# Design review: a minibinder against a GST N-terminal domain-containing protein

The starting design is a 63-residue helical minibinder that rests its first two helices against the target, a GST N-terminal domain-containing protein.

Starting design: HNLSRKERRWYNYMVRLFRELRREIPGLTDEDIRMSIRYDAEQAGFSDREIDKLIRVIMEELN

Target: MTVHADDLALYHHELCGFCMRVRSVMERLGLTMEMRDIRREPGHRQALIEDGGRGMVPCLLITSPDGTQTWLYESSDIIAYLVERFGTAGEAARG

Co-folded model of the target and the binder:
């Protein structure tokens, strides 16, 4: 079972160990989202700095229906958010 | 191993991280881990000499 979150984007780097942890959690949750690789696409790193406020990965971008953006840094905070939102609801949402 | 306080804290964190990742990602090789440690250590501001030392001691503890 796989759920795609249209409101989420993950800024990441394939060699970043903390990013690997987030991606591993996504796999366990059956969750996909837009992936923004900061090494392969330089504009993504610039967006982290200018719009998010820090050039660090991983960072989860959450876009509300009204267009409000939340830039969630720190892998542990990202994981807590994903598990709370998708750990049970993702399975039930298939209904 | 002669690690500074900063290096030892970072070492402990990396060992814990990669022990968890090995359990969660079955295909993760030692070379993958070395490359990841180098990337993460560069972002943390360690010099090349410090990074070479950290990779060696972390891999010894993991294996």
């Amino acid at each position: 079972m796989t759920v795609h979150a249209d409101d989420l984007a993950l800024y990441h780097h394939e060699l970043c160990g903390f990013c690997m942890r987030v991606r591993s959690v996504m796999e366990r949750l059956g969750l996909t989202m837009e992936m923004r690789d900061i090494r392969r696409e330089p504009g993504h790193r610039q967006a982290l700095i200018e719009d998010g406020g820090r050039g660090m990965v991983p960072c989860l971008l959450i876009t509300s229906p009204d267009g409000t953006q939340t830039w969630l840094y720190e892998s542990s905070d990202i994981i807590a958010y994903l598990v709370e939102r998708f750990g049970t609801a993702g399975e039930a949402a298939r209904g | 191993h002669n690690l500074s306080r900063k290096e030892r804290r970072w070492y402990n964190y990396m060992v814990r991280l990669f022990r968890e990742l090995r359990r969660e990602i079955p295909g993760l090789t030692d070379e993958d881990i070395r490359m990841s440690i180098r990337y993460d250590a560069e972002q943390a501001g360690f010099s090349d000499r410090e990074i070479d030392k950290l990779i060696r001691v972390i891999m010894e503890e993991l294996n």

Structures and outcomes alike are a model's predictions, with nothing measured in a lab.

Binder helix 1 lies along a target helix. Its Y13, M14 and L17 gather around target F18, its L21 covers target G17, M20 and R21, and its E20 pairs with target R21. Binder helix 2 meets the preceding target loop, placing M35 and Y39 against target L15, while its S36 and D40 hydrogen-bond to the target backbone. This design is the initial running best.

## 1. E24->L + S36->M

Relative to the running best, E24->L + S36->M is predicted to be neutral for binding. Binder E24 gives up a hydrogen bond to target S24, and the leucine only grazes target S24 and R28. Binder M36 replaces serine's backbone hydrogen bonds with packing against target L15 and M20. Polar losses and nonpolar gains may cancel, and the starting design stays.

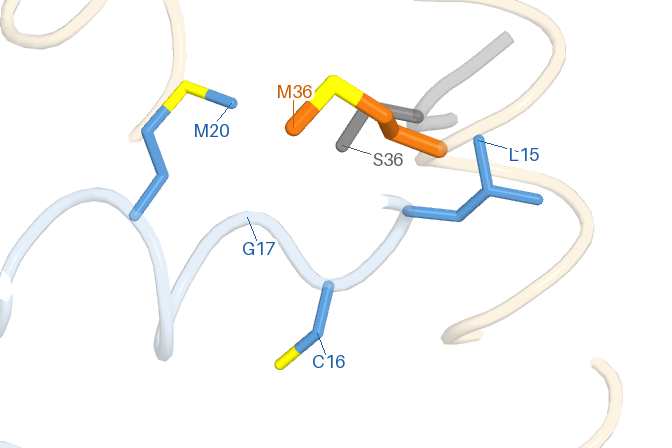
Binder S36->M beside target L15, C16, G17 and M20, with the old side chain gray, the new one orange and target residues blue. The close-ups each come from a single predicted structure, whose polar contacts are dashed; the discussion ignores those that don't recur across predictions.

## 2. S36->M

S36->M alone renders the binder neither more nor less potent in the model. The methionine lies against target L15, G17 and M20, and binder Q43 gains a hydrogen bond to the backbone of target V57. The new contacts seem to repay the loss of serine's hydrogen bonds and no more, so the mutation is set aside.

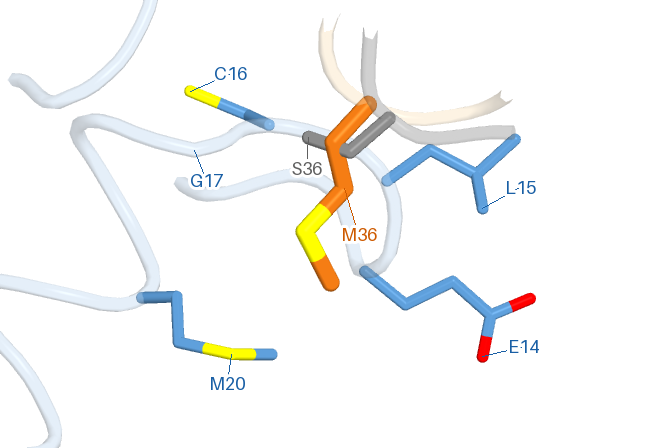
Binder S36->M with target E14, L15, C16, G17 and M20.

## 3. Y39->T + D40->N

Per the model, Y39->T + D40->N probably lowers affinity sharply. Binder Y39 had covered target H13, L15 and C16, while binder D40 had hydrogen-bonded to the backbone of target G17. The variant cannot be placed reliably. Losing the broad ring or the charged hydrogen-bond acceptor could be responsible, and neither mutation is kept.

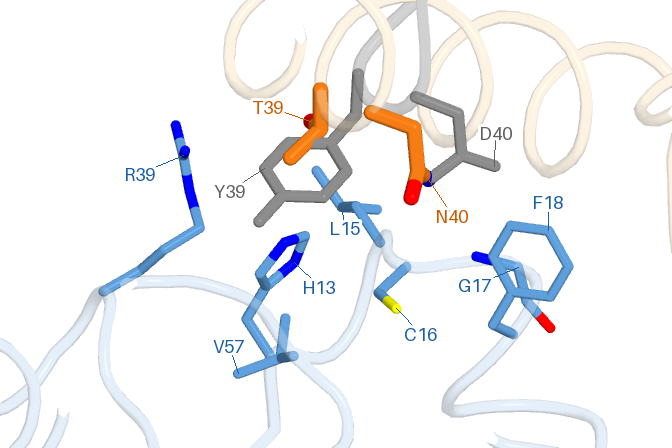
Binder Y39->T + D40->N near target H13, L15, C16, G17 and F18.

## 4. L21->V

L21->V is expected to be detrimental to binding, relative to the running best. Binder L21 spans target G17, M20 and R21, and with valine the binding arrangement becomes uncertain. Valine is shorter and less suited to a helix, so nonpolar character alone appears insufficient. Leucine stays.

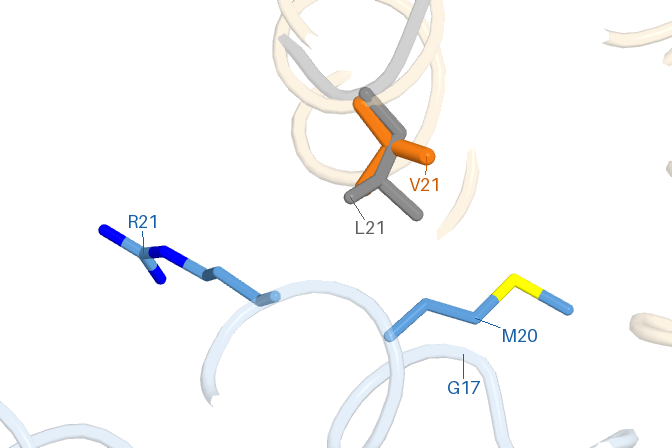
Binder L21->V, laid onto the earlier design's pose, with target G17, M20 and R21.

## 5. L21->G

L21->G renders the binder far less potent in the prediction and is dropped. Again no dependable complex emerges. Glycine removes the side chain that covered target G17, M20 and R21, and may loosen helix 1. Together with valine's smaller setback, this suggests that the position needs leucine's reach, its helical preference or both.

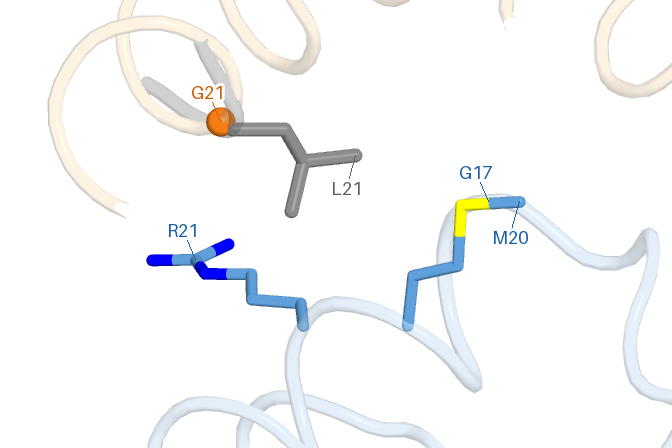
Binder L21->G, laid onto the earlier design's pose, with target G17, M20 and R21.

## 6. L17->A + Y39->T

Per the model, L17->A + Y39->T probably lowers affinity greatly. Binder L17 had rested on target G17, F18 and R21, and binder Y39 on the target loop. Shrinking both plausibly weakens each helix's hold, though the pose is too uncertain to show how. The pair is rejected, with threonine a suspect shared with round 3.

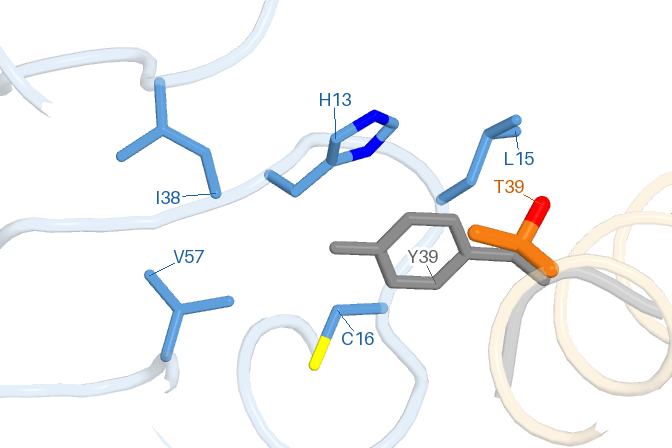
Binder Y39->T, laid onto the earlier design's pose, with target H13, L15, C16, I38 and V57.

## 7. D32->R

D32->R is predicted to be beneficial for binding and enters the running best. Binder D32 had no consistent partner, whereas arginine reaches the backbone of target E14 with a hydrogen bond and lies against target L15. Its length and positive charge probably suit this acidic spot, outweighing the lost bond between binder S36 and target G17.

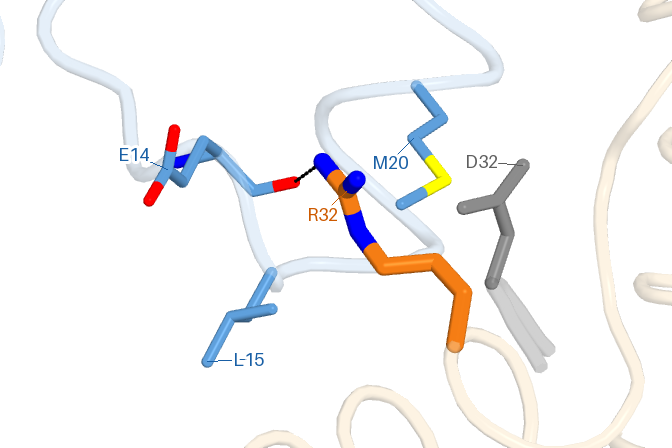
Binder D32->R with target E14, L15 and M20.

## 8. L17->M + R32->E

L17->M + R32->E renders the binder less potent, as modelled, and is not kept. Binder M17 touches the same target residues as leucine, but binder E32 loses arginine's hold on target E14 and L15. An acid near target E14 is a plausible cause, consistent with round 7, although methionine may carry its own cost.

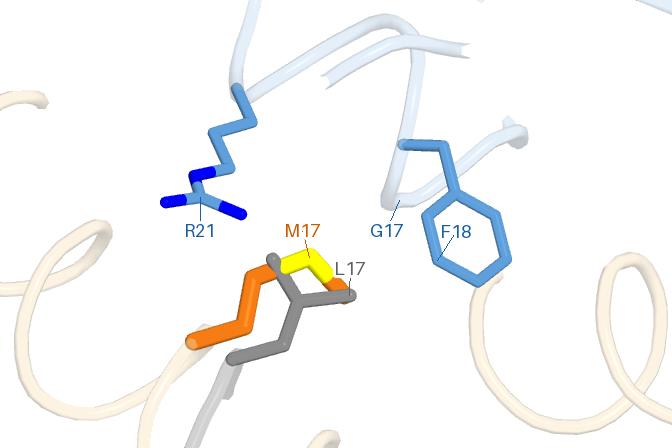
Binder L17->M with target G17, F18 and R21.

## 9. E20->D

Per the model, E20->D probably does not alter affinity. The shorter acid still forms the salt bridge with target R21, whose flexible side chain can presumably make up the distance. The running best retains E20.

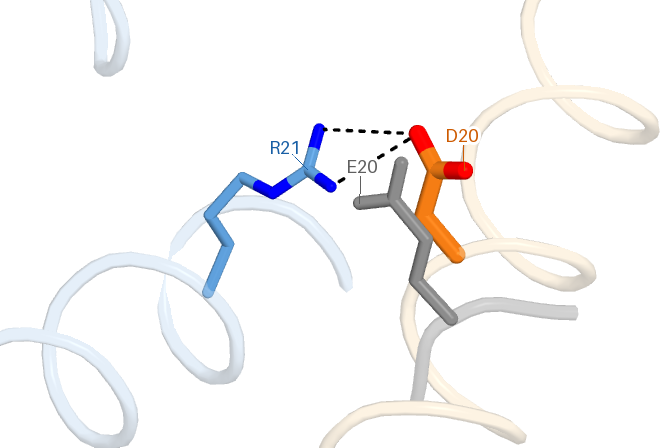
Binder E20->D with target R21.

## 10. S36->Y

Relative to the running best, S36->Y is expected to be highly detrimental to binding. Binder S36 sits close enough to hydrogen-bond to the backbone of target L15, and the tyrosine variant finds no convincing placement. Since flexible methionine is tolerated here, the rigid ring probably fits poorly against the loop. Serine stays.

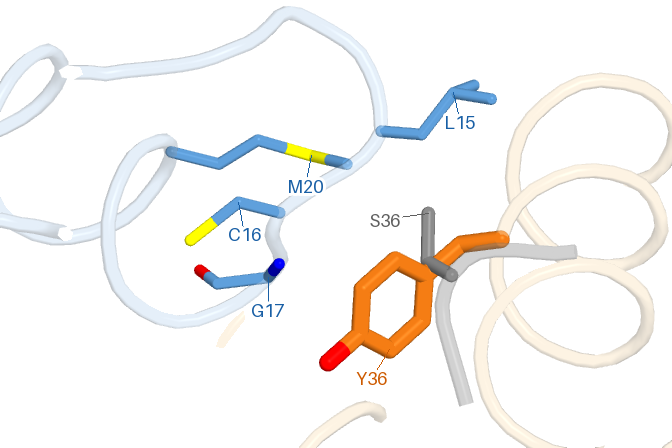
Binder S36->Y with target L15, C16, G17 and M20.

## 11. Y13->M + E24->L

Y13->M + E24->L renders the binder far more potent in the model, and both mutations join R32 in the running best. Binder M13 takes over tyrosine's contact with target F18, perhaps fitting the ring more easily. Binder L24 leans on target S24, replacing a hydrogen bond there and a salt bridge to target R28, while binder E20 adds packing against target R21. The leucine brought no evident gain in round 1, but that background differs, so neither mutation can take sole credit.

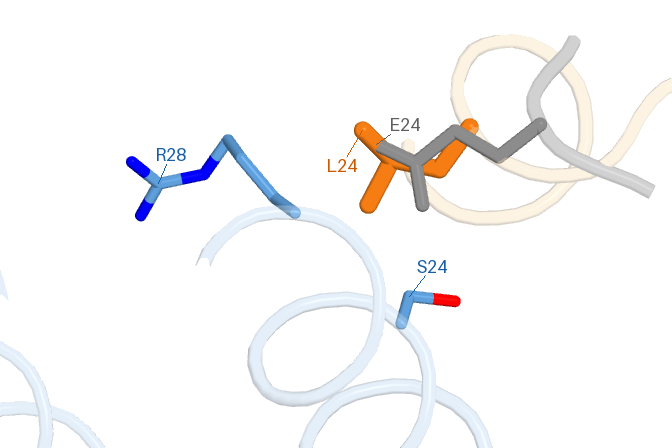
Binder E24->L with target S24 and R28.

## 12. M13->L + D40->F

Per the model, M13->L + D40->F probably lowers affinity steeply, and the pair is discarded. The binder adopts a different pose, in which position 13 has left target F18 and position 40 has lost its bond to target G17. A rigid ring so near the target backbone may force the move, though the leucine could also contribute.

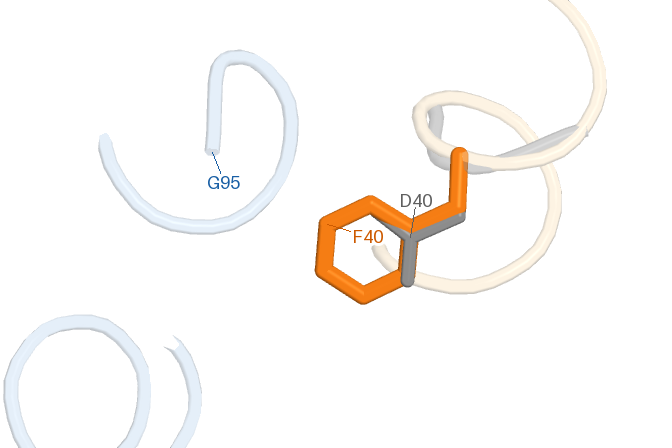
Binder D40->F, with the old binder laid onto the new pose and target G95 drawn.

## 13. M14->I + R32->K

M14->I + R32->K is predicted to be neutral for binding, leaving the running best unchanged. Binder I14 maintains the contact with target F18. Binder K32 still lies on target L15, without arginine's hydrogen bond to target E14 but also without its close approach to the positive target R23. Those effects may offset each other.

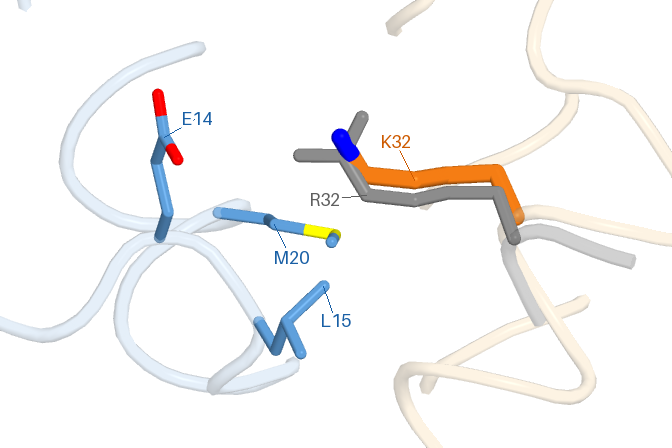
Binder R32->K with target E14, L15 and M20.

## 14. M13->A + Y39->N

M13->A + Y39->N renders the binder much less potent, as computed, and is rejected. Binder A13 no longer reaches target F18. Binder N39 keeps target L15 and hydrogen-bonds to target R39, but lets go of target H13 and C16. The new bond apparently cannot replace the packing lost across the two sites.

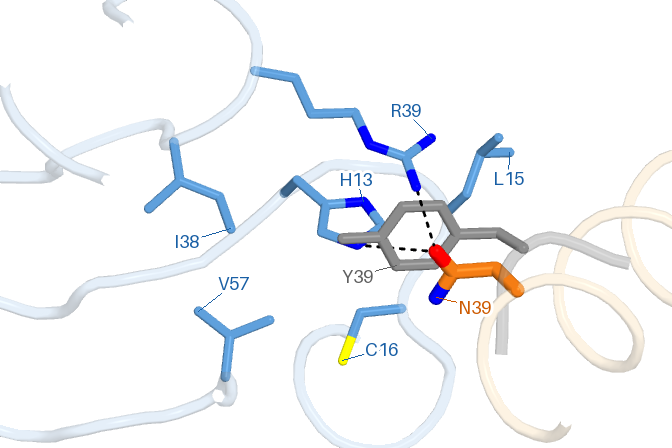
Binder Y39->N with target H13, L15, C16, I38, R39 and V57.

## 15. L17->M + K53->R + V57->L

Per the model, L17->M + K53->R + V57->L probably lowers affinity markedly, so none is kept. Binder M17 retains leucine's partners, but packing is lost between binder E20 and target R21, and between binder L24 and target S24. Binder positions 53 and 57, on helix 3, have no lasting target contact before or after. The contacts do not readily explain so large a drop.

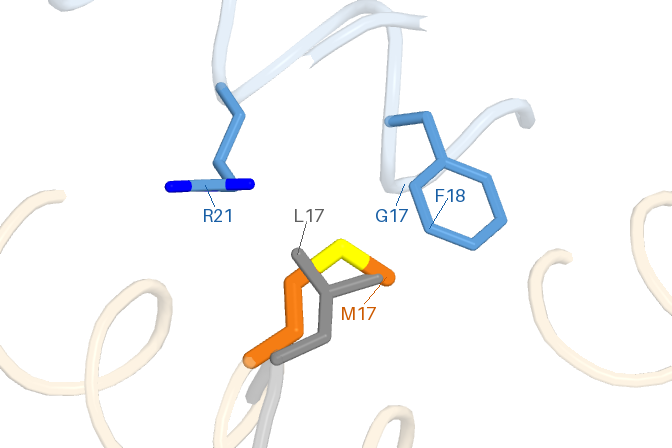
Binder L17->M with target G17, F18 and R21.

## 16. W10->F + S36->M + D40->M

Relative to the running best, W10->F + S36->M + D40->M is expected to be neutral for binding. Backbone hydrogen bonds give way to packing, with binder M36 on target L15 and M20, and binder M40 on target C16, G17 and F18. Binder position 10 remains off the interface. The exchange may be even, or the smaller ring may mask a gain. The set is not carried forward.

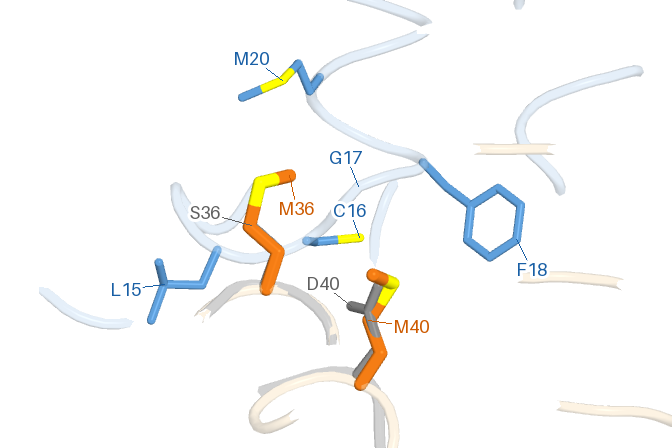
Binder D40->M + S36->M with target L15, C16, G17, F18 and M20.

## 17. L17->D

L17->D renders the binder less potent in the prediction. Aspartate only brushes target F18 and R21, and binder E20 and L21 lose some packing too. Helix 2 picks up contacts, apparently too little to compensate. A short charged group probably suits this patch poorly even with target R21 nearby, and leucine stays.

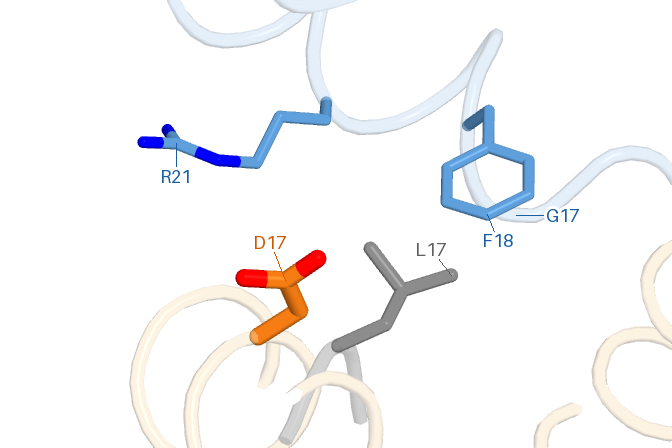
Binder L17->D with target G17, F18 and R21.

## 18. M13->E + S36->M + D40->M

Per the model, M13->E + S36->M + D40->M probably boosts affinity, and all three are kept. Binder E13 still rests on target F18, presumably through its nonpolar stem. As in round 16, the methionines trade backbone hydrogen bonds for packing, binder I25 gains target M20, and binder L24 leaves target S24. The two variants differ at both positions 10 and 13, so the gain cannot be assigned to glutamate alone.

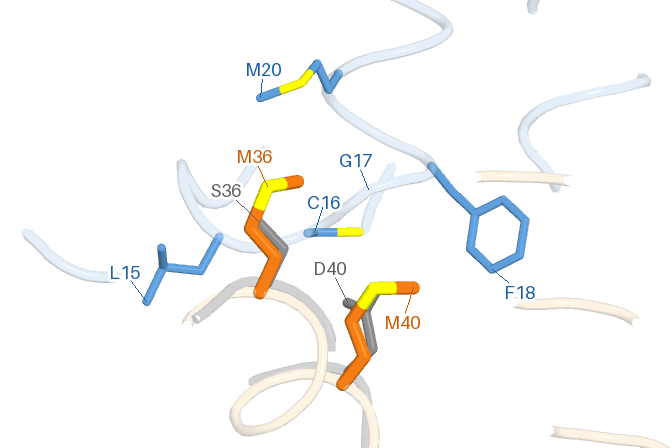
Binder D40->M + S36->M with target L15, C16, G17, F18 and M20.

## The resulting design and what the target favors

The round 18 design is the best overall, with predicted binding far better than the start's. It carries Y13->E + E24->L + D32->R + S36->M + D40->M. In its confidently modelled interface, binder R32 forms a salt bridge with target E14.

Final design: HNLSRKERRWYNEMVRLFRELRRLIPGLTDERIRMMIRYMAEQAGFSDREIDKLIRVIMEELN

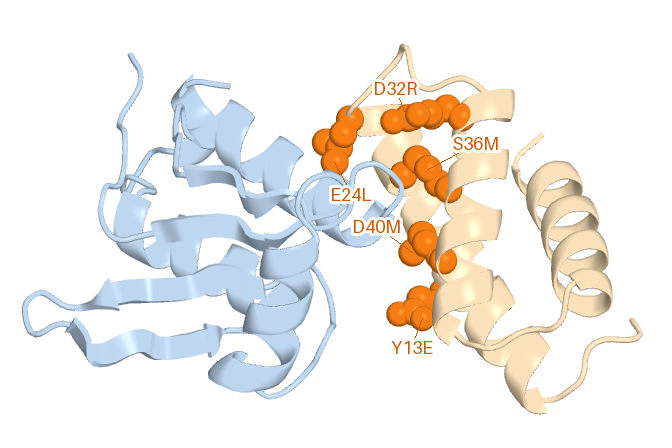
The whole final complex, with the target pale blue, the binder pale orange and side chains that differ from the start as orange spheres.

The predictions favor a largely nonpolar face over the target stretch from L15 to R21. Leucines at binder positions 17 and 21 appear to anchor helix 1, supported by methionine or isoleucine at 14 and by a long, flexible side chain at 13 that reaches target F18. On helix 2, M35 and Y39 cover the target loop, although Y39 is only ever replaced alongside other mutations. Binder positions 36 and 40 accept either serine and aspartate, which bond to the backbone, or methionines, which do best in combination with binder E13.

Around that face, the predictions favor a long positive side chain at binder position 32, near target E14, and either acid at binder position 20, opposite target R21. They argue against shortening binder L21, putting aspartate at 17 or an acid at 32, and placing tyrosine at 36. On the less direct evidence of combined mutations, they also discourage alanine or methionine at binder position 17, a small side chain at 39 and phenylalanine at 40.